Mutating an antibody Fv against a molybdopterin synthase sulfur carrier subunit

The target is the molybdopterin synthase sulfur carrier subunit from a Planctomycetota bacterium: MKVKIRYCGQLKQAAGCPVEEVEPDSGLSAQELIASVAASHGEPLSGYLLDASGGLRATVLAFVNEEQVDWETAKPLGDGDELVFMSAIAGG

The starting Fv, with its heavy and light chains each numbered sequentially: VH: EVQLVQSGAEVKKPGSSVKVSCKASGYTSGYYEIHWVRQAPGQSLEWIGYIFMGLGITDYNQKFKNRATLTVDNPTNTAYMELSSLRSEDTAFYYCVNNLDDHSYWGQGTLVTVSS VL: DIQLTQSPSTLSASVGDRVTITCRASESVSIYGVDLLTWFQQKPGKAPKLLMYAASNLASGVPSRFSGSGSGTEFTLTISSLQPDDFATYYCQQAVDDPWSFGQGTKVEVK

A model of the two together, with the target as the first chain:
Amino acid sequence: MKVKIRYCGQLKQAAGCPVEEVEPDSGLSAQELIASVAASHGEPLSGYLLDASGGLRATVLAFVNEEQVDWETAKPLGDGDELVFMSAIAGG
Amino acid sequence: EVQLVQSGAEVKKPGSSVKVSCKASGYTSGYYEIHWVRQAPGQSLEWIGYIFMGLGITDYNQKFKNRATLTVDNPTNTAYMELSSLRSEDTAFYYCVNNLDDHSYWGQGTLVTVSS
Amino acid sequence: DIQLTQSPSTLSASVGDRVTITCRASESVSIYGVDLLTWFQQKPGKAPKLLMYAASNLASGVPSRFSGSGSGTEFTLTISSLQPDDFATYYCQQAVDDPWSFGQGTKVEVK
């Protein structure tokens, strides 16, 4: 399946691009995709997205199709979904 | 543990330039953003721009784009803000700022006074 | 550019008072239902200190007497029972769009 990833504000520079498209396996959750994206990019993006425990940083917001990701509930991604990252403090 | 330490106060004449330093310490990554913000005495805050430490990528408030230059010396983890063609309206405290998680780390401020 | 206007500009209060400060944005600072408005506290001769982010989230170490509310273009910062340490100037800030912008400030001073 195809999923679009958008980086807002300072996260664009951490990612090295404003938008990218990935082809995750069918049934992958948003949380699993976020972990995969952080791993494939490495620093600086991984340090901006994830804390030391591997969870999303407290001030990073993640959205799938304009709905905030519930970190407690695994939800499968669908073909054509858009994952958006932004910072609650730095904005943008 | 994160600290931003700025250079000392400056007194400048109109038409000259100033370069303020901001030495960062306590970061575990070489990649983070330093924003520059100024505050004229008794006034509100005004954003100048930022530099992405480690990468050297910059972006500026359009108001300052032709006069401000943000640079970094990576070996010393020091960011610099240079403002040229100074005028009396540039008299302000200049701050470097890094936001991380639910913290906002600020340098102690550098007073730049522009007088004839 | 997004302009932020605070009211009042100056507020005289006593210890124990409930204090409310308003910030109004010229455009919505809400993205996908999240209000990206930040509050800072500043004391004379000091750098600003982060109080709240995303309109209503307390920053680390900030006392629970501080609370934030509002959405879209209208926001408030409330101090439920003013303490001596709370006499300061308060700024709202947005970073939804470049450039960052700040309100003009609200000075809370001793009555």

Nothing here is measured: the structures and all effects on binding are a prediction model's estimates, presumably reasonable ones.

1. What does heavy Y32→L do? This CDR-H1 tyrosine only grazes the target's Y48. Predicted affinity is essentially unchanged, and the starting design remains the incumbent, the best design so far. Leucine grazes Y48 too, so the ring probably contributes little to the interface.

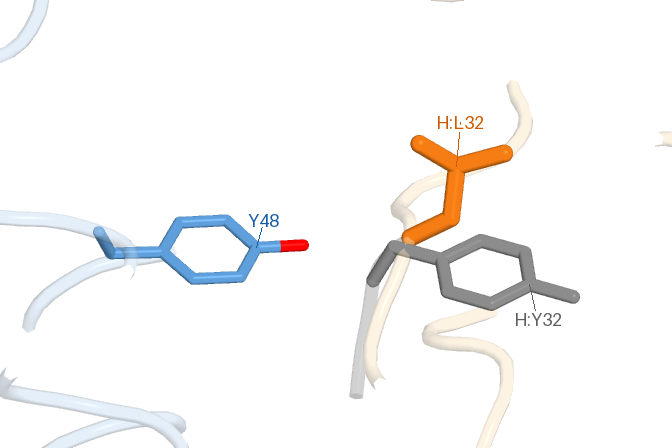
Heavy Y32→L beside the target's Y48, with the old side chain in gray, the new one in orange and target residues in blue. These views use one predicted model apiece and draw its polar contacts as dashes; a bond that most other predictions lack is treated as absent in the text.

2. How does light D98→W fare? The aspartate, in CDR-L3, has no consistent contact with the target. Predicted binding is stronger, and this mutant becomes the incumbent. Tryptophan lies against the target's G9 and G92, although light Y32 loses touch with the target's M86. Glycines leave their backbone exposed, which may suit a broad, flat ring.

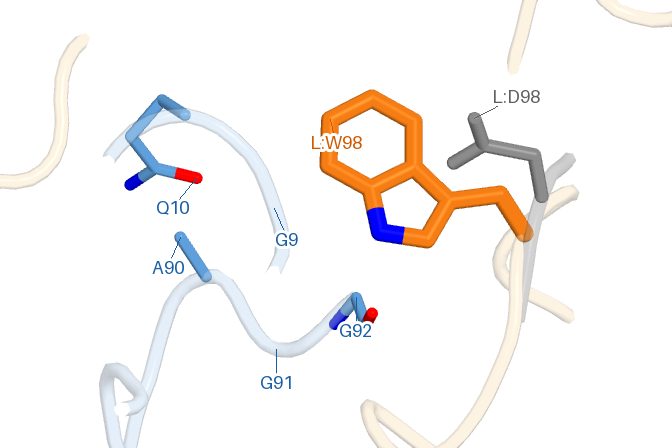
Light D98→W with the target's G9, Q10, A90, G91 and G92.

3. What follows from heavy F52→D? This CDR-H2 phenylalanine rests on the target's Q13, A14, P44 and Y48. Predicted affinity decreases. Of these, aspartate keeps only Y48, to which it hydrogen bonds, while heavy E33 loses a hydrogen bond to that residue. New contacts elsewhere, including heavy L55 on the target's P44, apparently cannot replace a ring that spans this largely nonpolar patch.

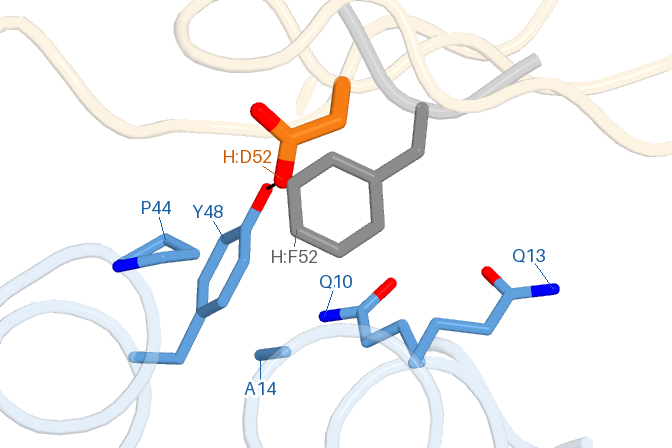
Heavy F52→D with the target's Q10, Q13, A14, P44 and Y48.

4. And heavy F52→L? Here an aliphatic side chain replaces the ring lying across the target's Q13, A14, P44 and Y48. The mutant's predicted binding is weaker than the incumbent's. Leucine reaches only Y48, and although the light chain picks up the target's M86 and Q10, hydrophobicity alone seems insufficient at position 52. Shape and reach probably matter too.

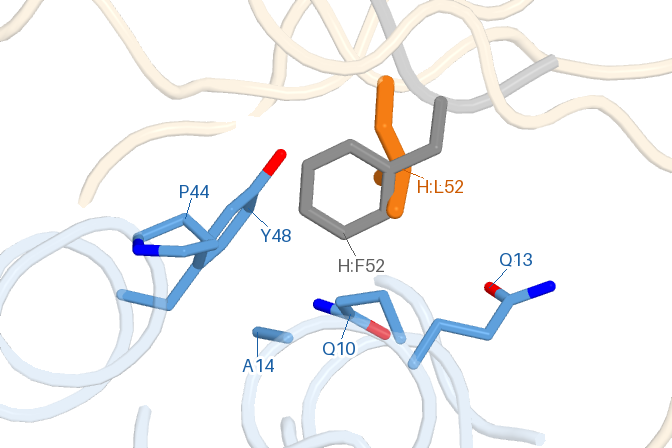
Heavy F52→L with the target's Q10, Q13, A14, P44 and Y48.

5. What is the effect of heavy Y31→L? The tyrosine, in CDR-H1, sits against the target's E43 and P44. Predicted affinity decreases sharply. Leucine still touches both, and heavy L55 and light Y32 even gain contacts, so the contacts do not explain the drop. Aromatic rings often stack well on proline, and leucine may be a poor substitute in that role.

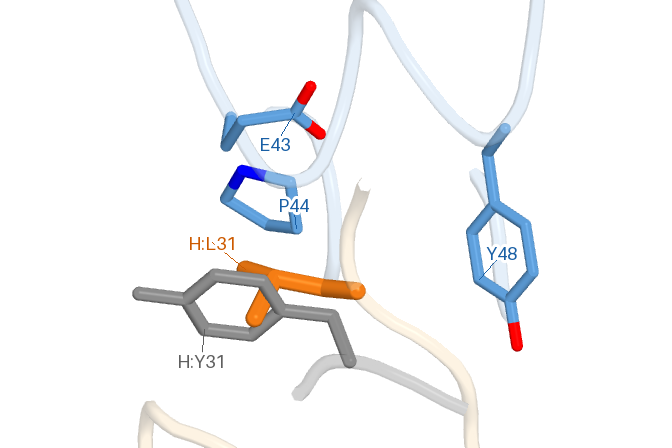
Heavy Y31→L with the target's E43, P44 and Y48.

6. What happens with light L36→W? This CDR-L1 leucine is in contact with the target's A88. Predicted binding is much weaker. The mutant cannot be placed on the target with confidence, so there are no new contacts to interpret. One possibility is that the space beside A88 is too tight for tryptophan.

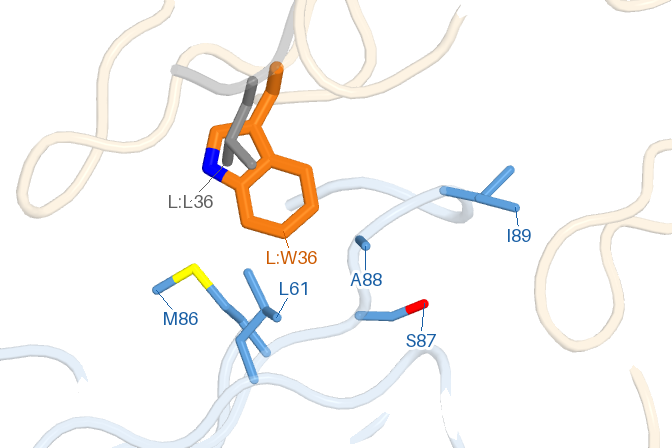
Light L36→W with the target's L61, M86, S87, A88 and I89.

7. Does light A95→Y alter the prediction? In the incumbent, this CDR-L3 alanine merely brushes the target's A88, I89, G91 and G92. The mutation decreases predicted affinity. Tyrosine presses on A88, I89 and A90 and hydrogen bonds to the backbone of A88, while heavy H35 and N99 gain contacts with the same tail of the target. However, heavy D101 loses its backbone hydrogen bond to the target's T59, heavy I57 leaves Q13, and light L36 leaves A88. The bulky ring seems to win local contacts by shifting the wider fit.

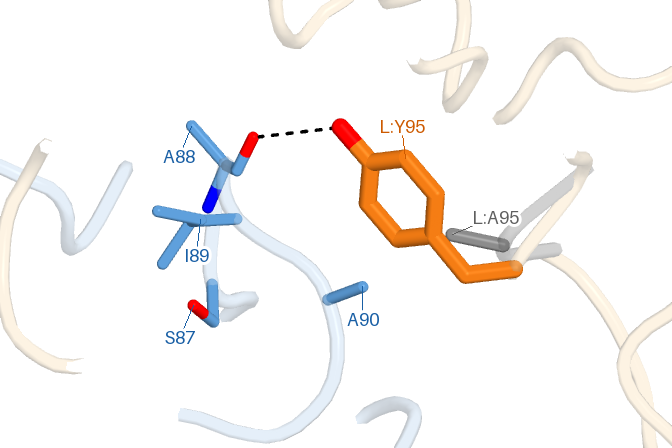
Light A95→Y with the target's S87, A88, I89 and A90, the old binder being overlaid on the new pose.

8. How does heavy F52→S compare with the incumbent? The phenylalanine it replaces covers the target's Q13, A14, P44 and Y48. Predicted binding is weaker. Serine hardly reaches even Y48, and heavy E33 loses both its hydrogen bonds to that residue. The ring may therefore help hold neighboring interactions in place as well as make its own.

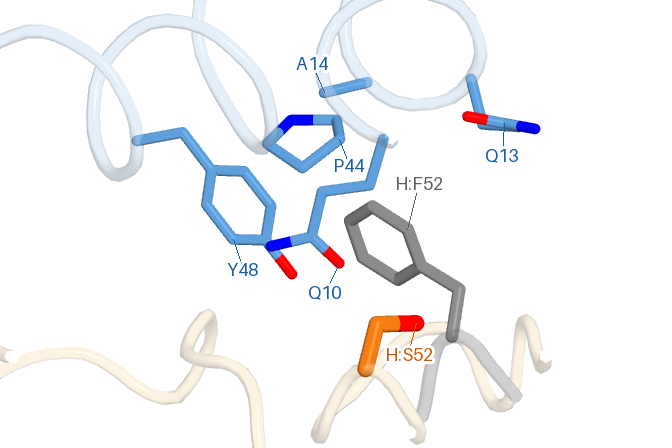
Heavy F52→S with the target's Q10, Q13, A14, P44 and Y48.

9. What comes of light Y32→N? This CDR-L1 tyrosine lies against the target's F63, E66 and V84. There is a large decrease in predicted affinity, and the modelled placement is too uncertain to yield contacts. A small polar amide is probably unable to cover the hydrophobic strand residues F63 and V84 as the ring does.

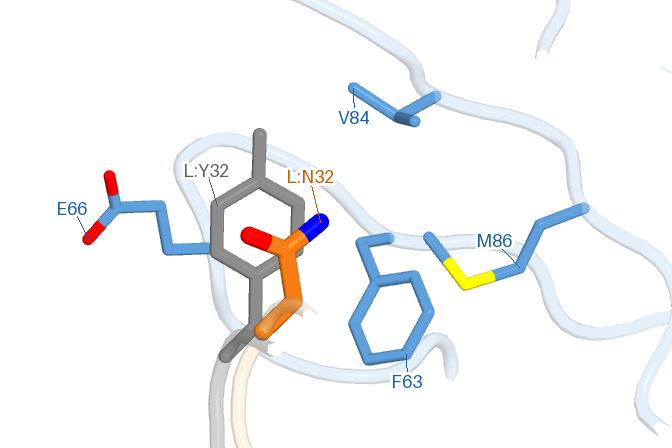
Light Y32→N with the target's F63, E66, V84 and M86.

10. What does heavy E33→F bring? The glutamate, in CDR-H1, touches the target's Q10 and makes two hydrogen bonds to Y48, one involving backbone. Predicted affinity increases, making this mutant the incumbent, with light W98 carried along. Phenylalanine keeps the backbone bond, gives up the other, and nestles against Q10, Q13 and Y48. Heavy H35 also gains a hydrogen bond to Q10. These target residues are uncharged, so covering them with a ring is plausibly worth more than burying a carboxylate for one extra bond.

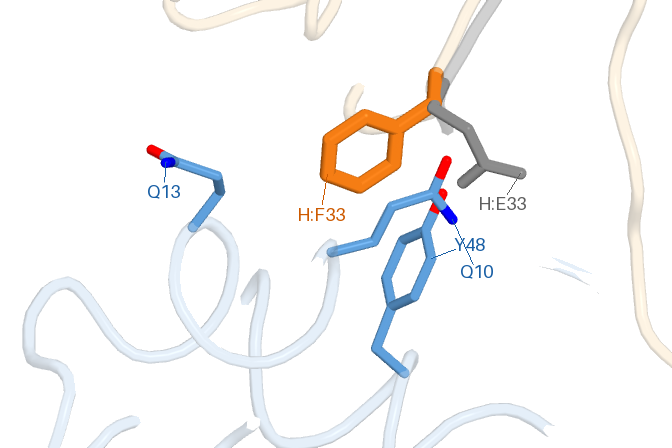
Heavy E33→F with the target's Q10, Q13 and Y48.

11. What is the result of heavy L55→F? This CDR-H2 leucine makes only glancing contact with the target's P44. Predicted binding is weaker with the mutation. Phenylalanine does settle onto P44, and no contact is lost elsewhere, which leaves the result unexplained. An added contact does not by itself improve a design.

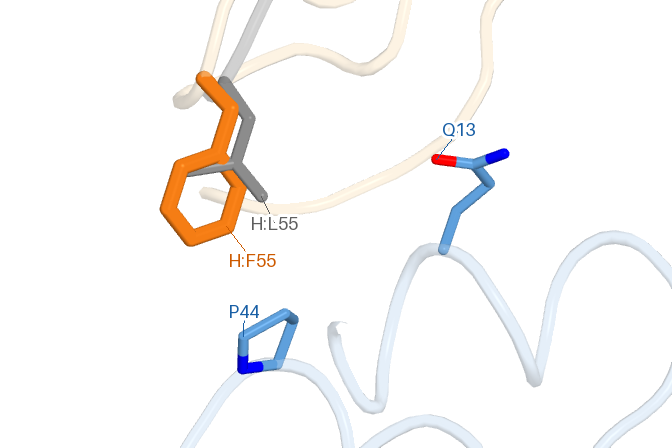
Heavy L55→F with the target's Q13 and P44.

12. How does light Y32→N fare now that heavy F33 is present? The tyrosine still rests on the target's F63, E66 and V84. Predicted binding is again much weaker. This time contacts can be read: asparagine touches F63 and E66 but misses V84. That supports the inference that this strand surface needs a large side chain, whichever of the two residues occupies heavy 33.

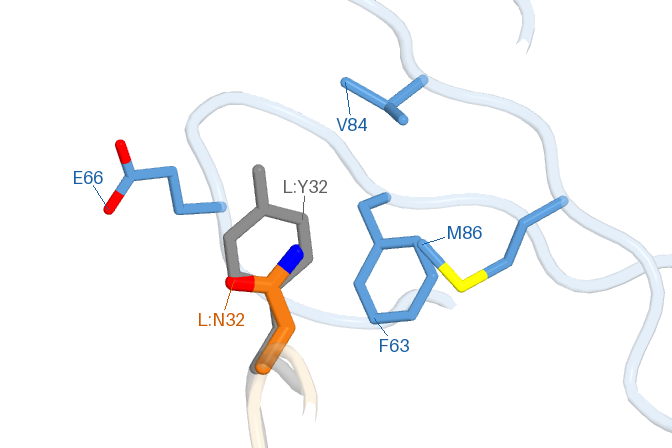
Light Y32→N with the target's F63, E66, V84 and M86.

13. What does heavy F33→D do? The incumbent's phenylalanine contacts the target's Q10, Q13 and Y48, and the residue has a backbone hydrogen bond to Y48. Predicted affinity decreases. Aspartate behaves much as glutamate did, touching Q10 and bonding twice to Y48 without the packing on Q13 and Y48. Light A95 gains the target's I89, while heavy D101 loses A58. Both acids trail phenylalanine, suggesting that coverage counts for more here than the extra hydrogen bond.

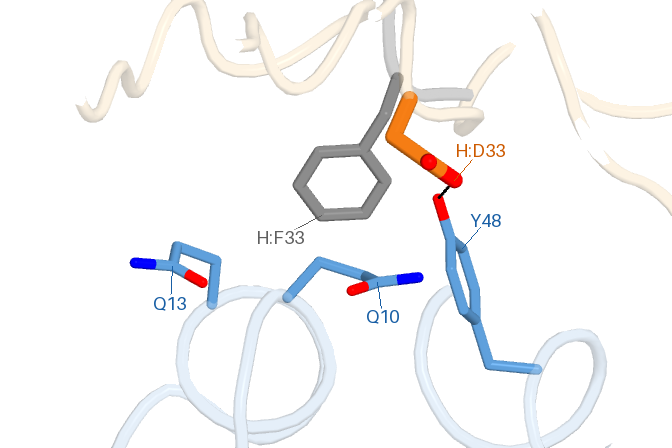
Heavy F33→D with the target's Q10, Q13 and Y48.

14. What happens with heavy D101→H? This CDR-H3 aspartate forms a salt bridge with the target's R57, touches A58 and has a backbone hydrogen bond to T59. The result is weaker predicted binding. Histidine lies against R57 and hydrogen bonds to it, but the salt bridge and the links to A58 and T59 are gone. A negative charge is probably the better partner for this arginine.

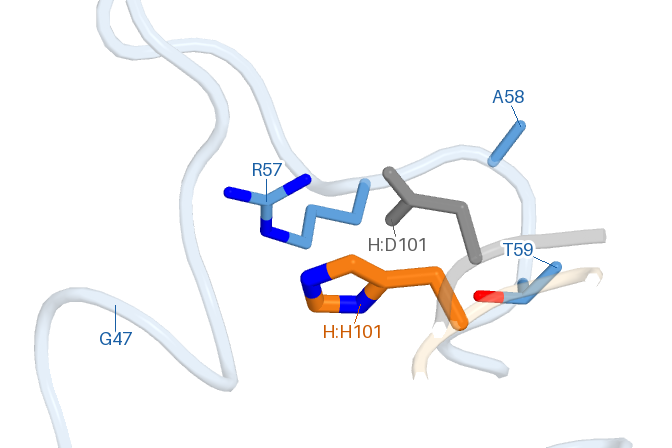
Heavy D101→H with the target's G47, R57, A58 and T59.

15. What about heavy F52→Y? This adds a hydroxyl to the ring that meets the target's Q13, A14, P44 and Y48. Affinity is predicted to decrease. Tyrosine keeps P44 and Y48 but loses Q13 and A14. Heavy Y50 gains packing on Q13, while heavy Y31 comes away from P44. The hydroxyl may force the ring to sit differently; like aspartate, leucine and serine, tyrosine fails to span the whole patch.

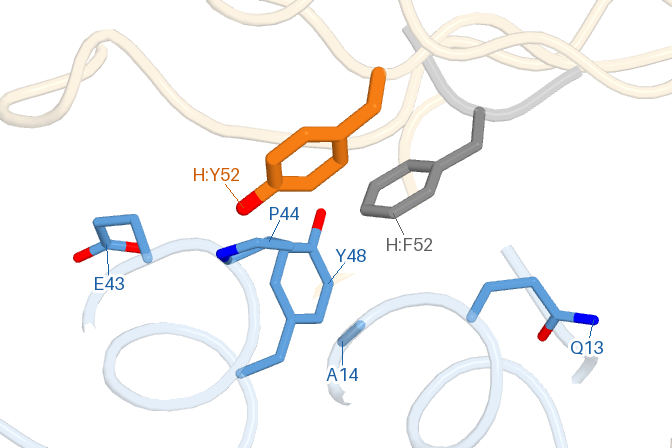
Heavy F52→Y with the target's Q13, A14, E43, P44 and Y48.

16. How does heavy N99→V fare? The asparagine, in CDR-H3, sits against the target's I89. Predicted binding is stronger, and the mutant takes over as incumbent. Valine keeps the I89 contact, and light L36 now also reaches the target's G91. A nonpolar side chain of similar size is likely a better match for isoleucine than an amide is.

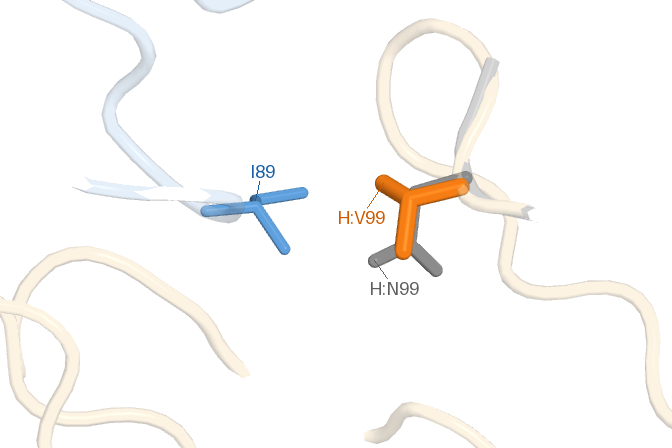
Heavy N99→V beside the target's I89.

The best design overall combines light D98→W + heavy E33→F + heavy N99→V. Its interface is modelled with confidence, and its predicted binding is much stronger than that of the starting Fv: VH: EVQLVQSGAEVKKPGSSVKVSCKASGYTSGYYFIHWVRQAPGQSLEWIGYIFMGLGITDYNQKFKNRATLTVDNPTNTAYMELSSLRSEDTAFYYCVNVLDDHSYWGQGTLVTVSS VL: DIQLTQSPSTLSASVGDRVTITCRASESVSIYGVDLLTWFQQKPGKAPKLLMYAASNLASGVPSRFSGSGSGTEFTLTISSLQPDDFATYYCQQAVDWPWSFGQGTKVEVK

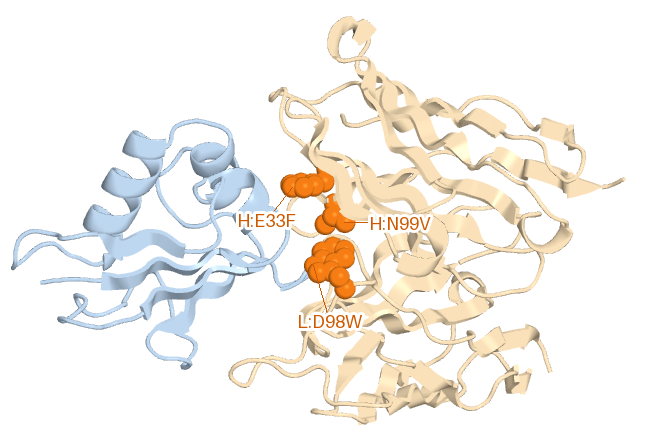
The whole final complex, with the target in pale blue, the binder in pale orange and the side chains that differ from the start as orange spheres.

On the target's helical patch of Q10, Q13, A14, P44 and Y48, the predictions favor aromatic rings: phenylalanine at heavy 33 and 52, and tyrosine at heavy 31 against E43 and P44. Heavy H35 and Y50 add hydrogen bonds to Q10 and Q13, respectively. On the target's strand surface, they favor tyrosine at light 32 over F63, V84 and M86, flanked by light I31 and V34, which were not varied. Opposite the target's R57, they favor the negative charge of heavy D101.

Along the target's tail, from A88 to G92, the predictions favor modest nonpolar side chains: valine at heavy 99, leucine at light 36 and alanine at light 95. Light Y53 and W100, both untested, also contact this stretch. Tryptophan is preferred to aspartate at light 98, although it is not among the final model's main contacts, so its role there is uncertain.

The predictions argue most strongly against leucine at heavy 31, asparagine at light 32 and tryptophan at light 36. They also disfavor acids at heavy 33, histidine at heavy 101, added rings at light 95 or heavy 55, and every replacement tried for heavy F52, even tyrosine.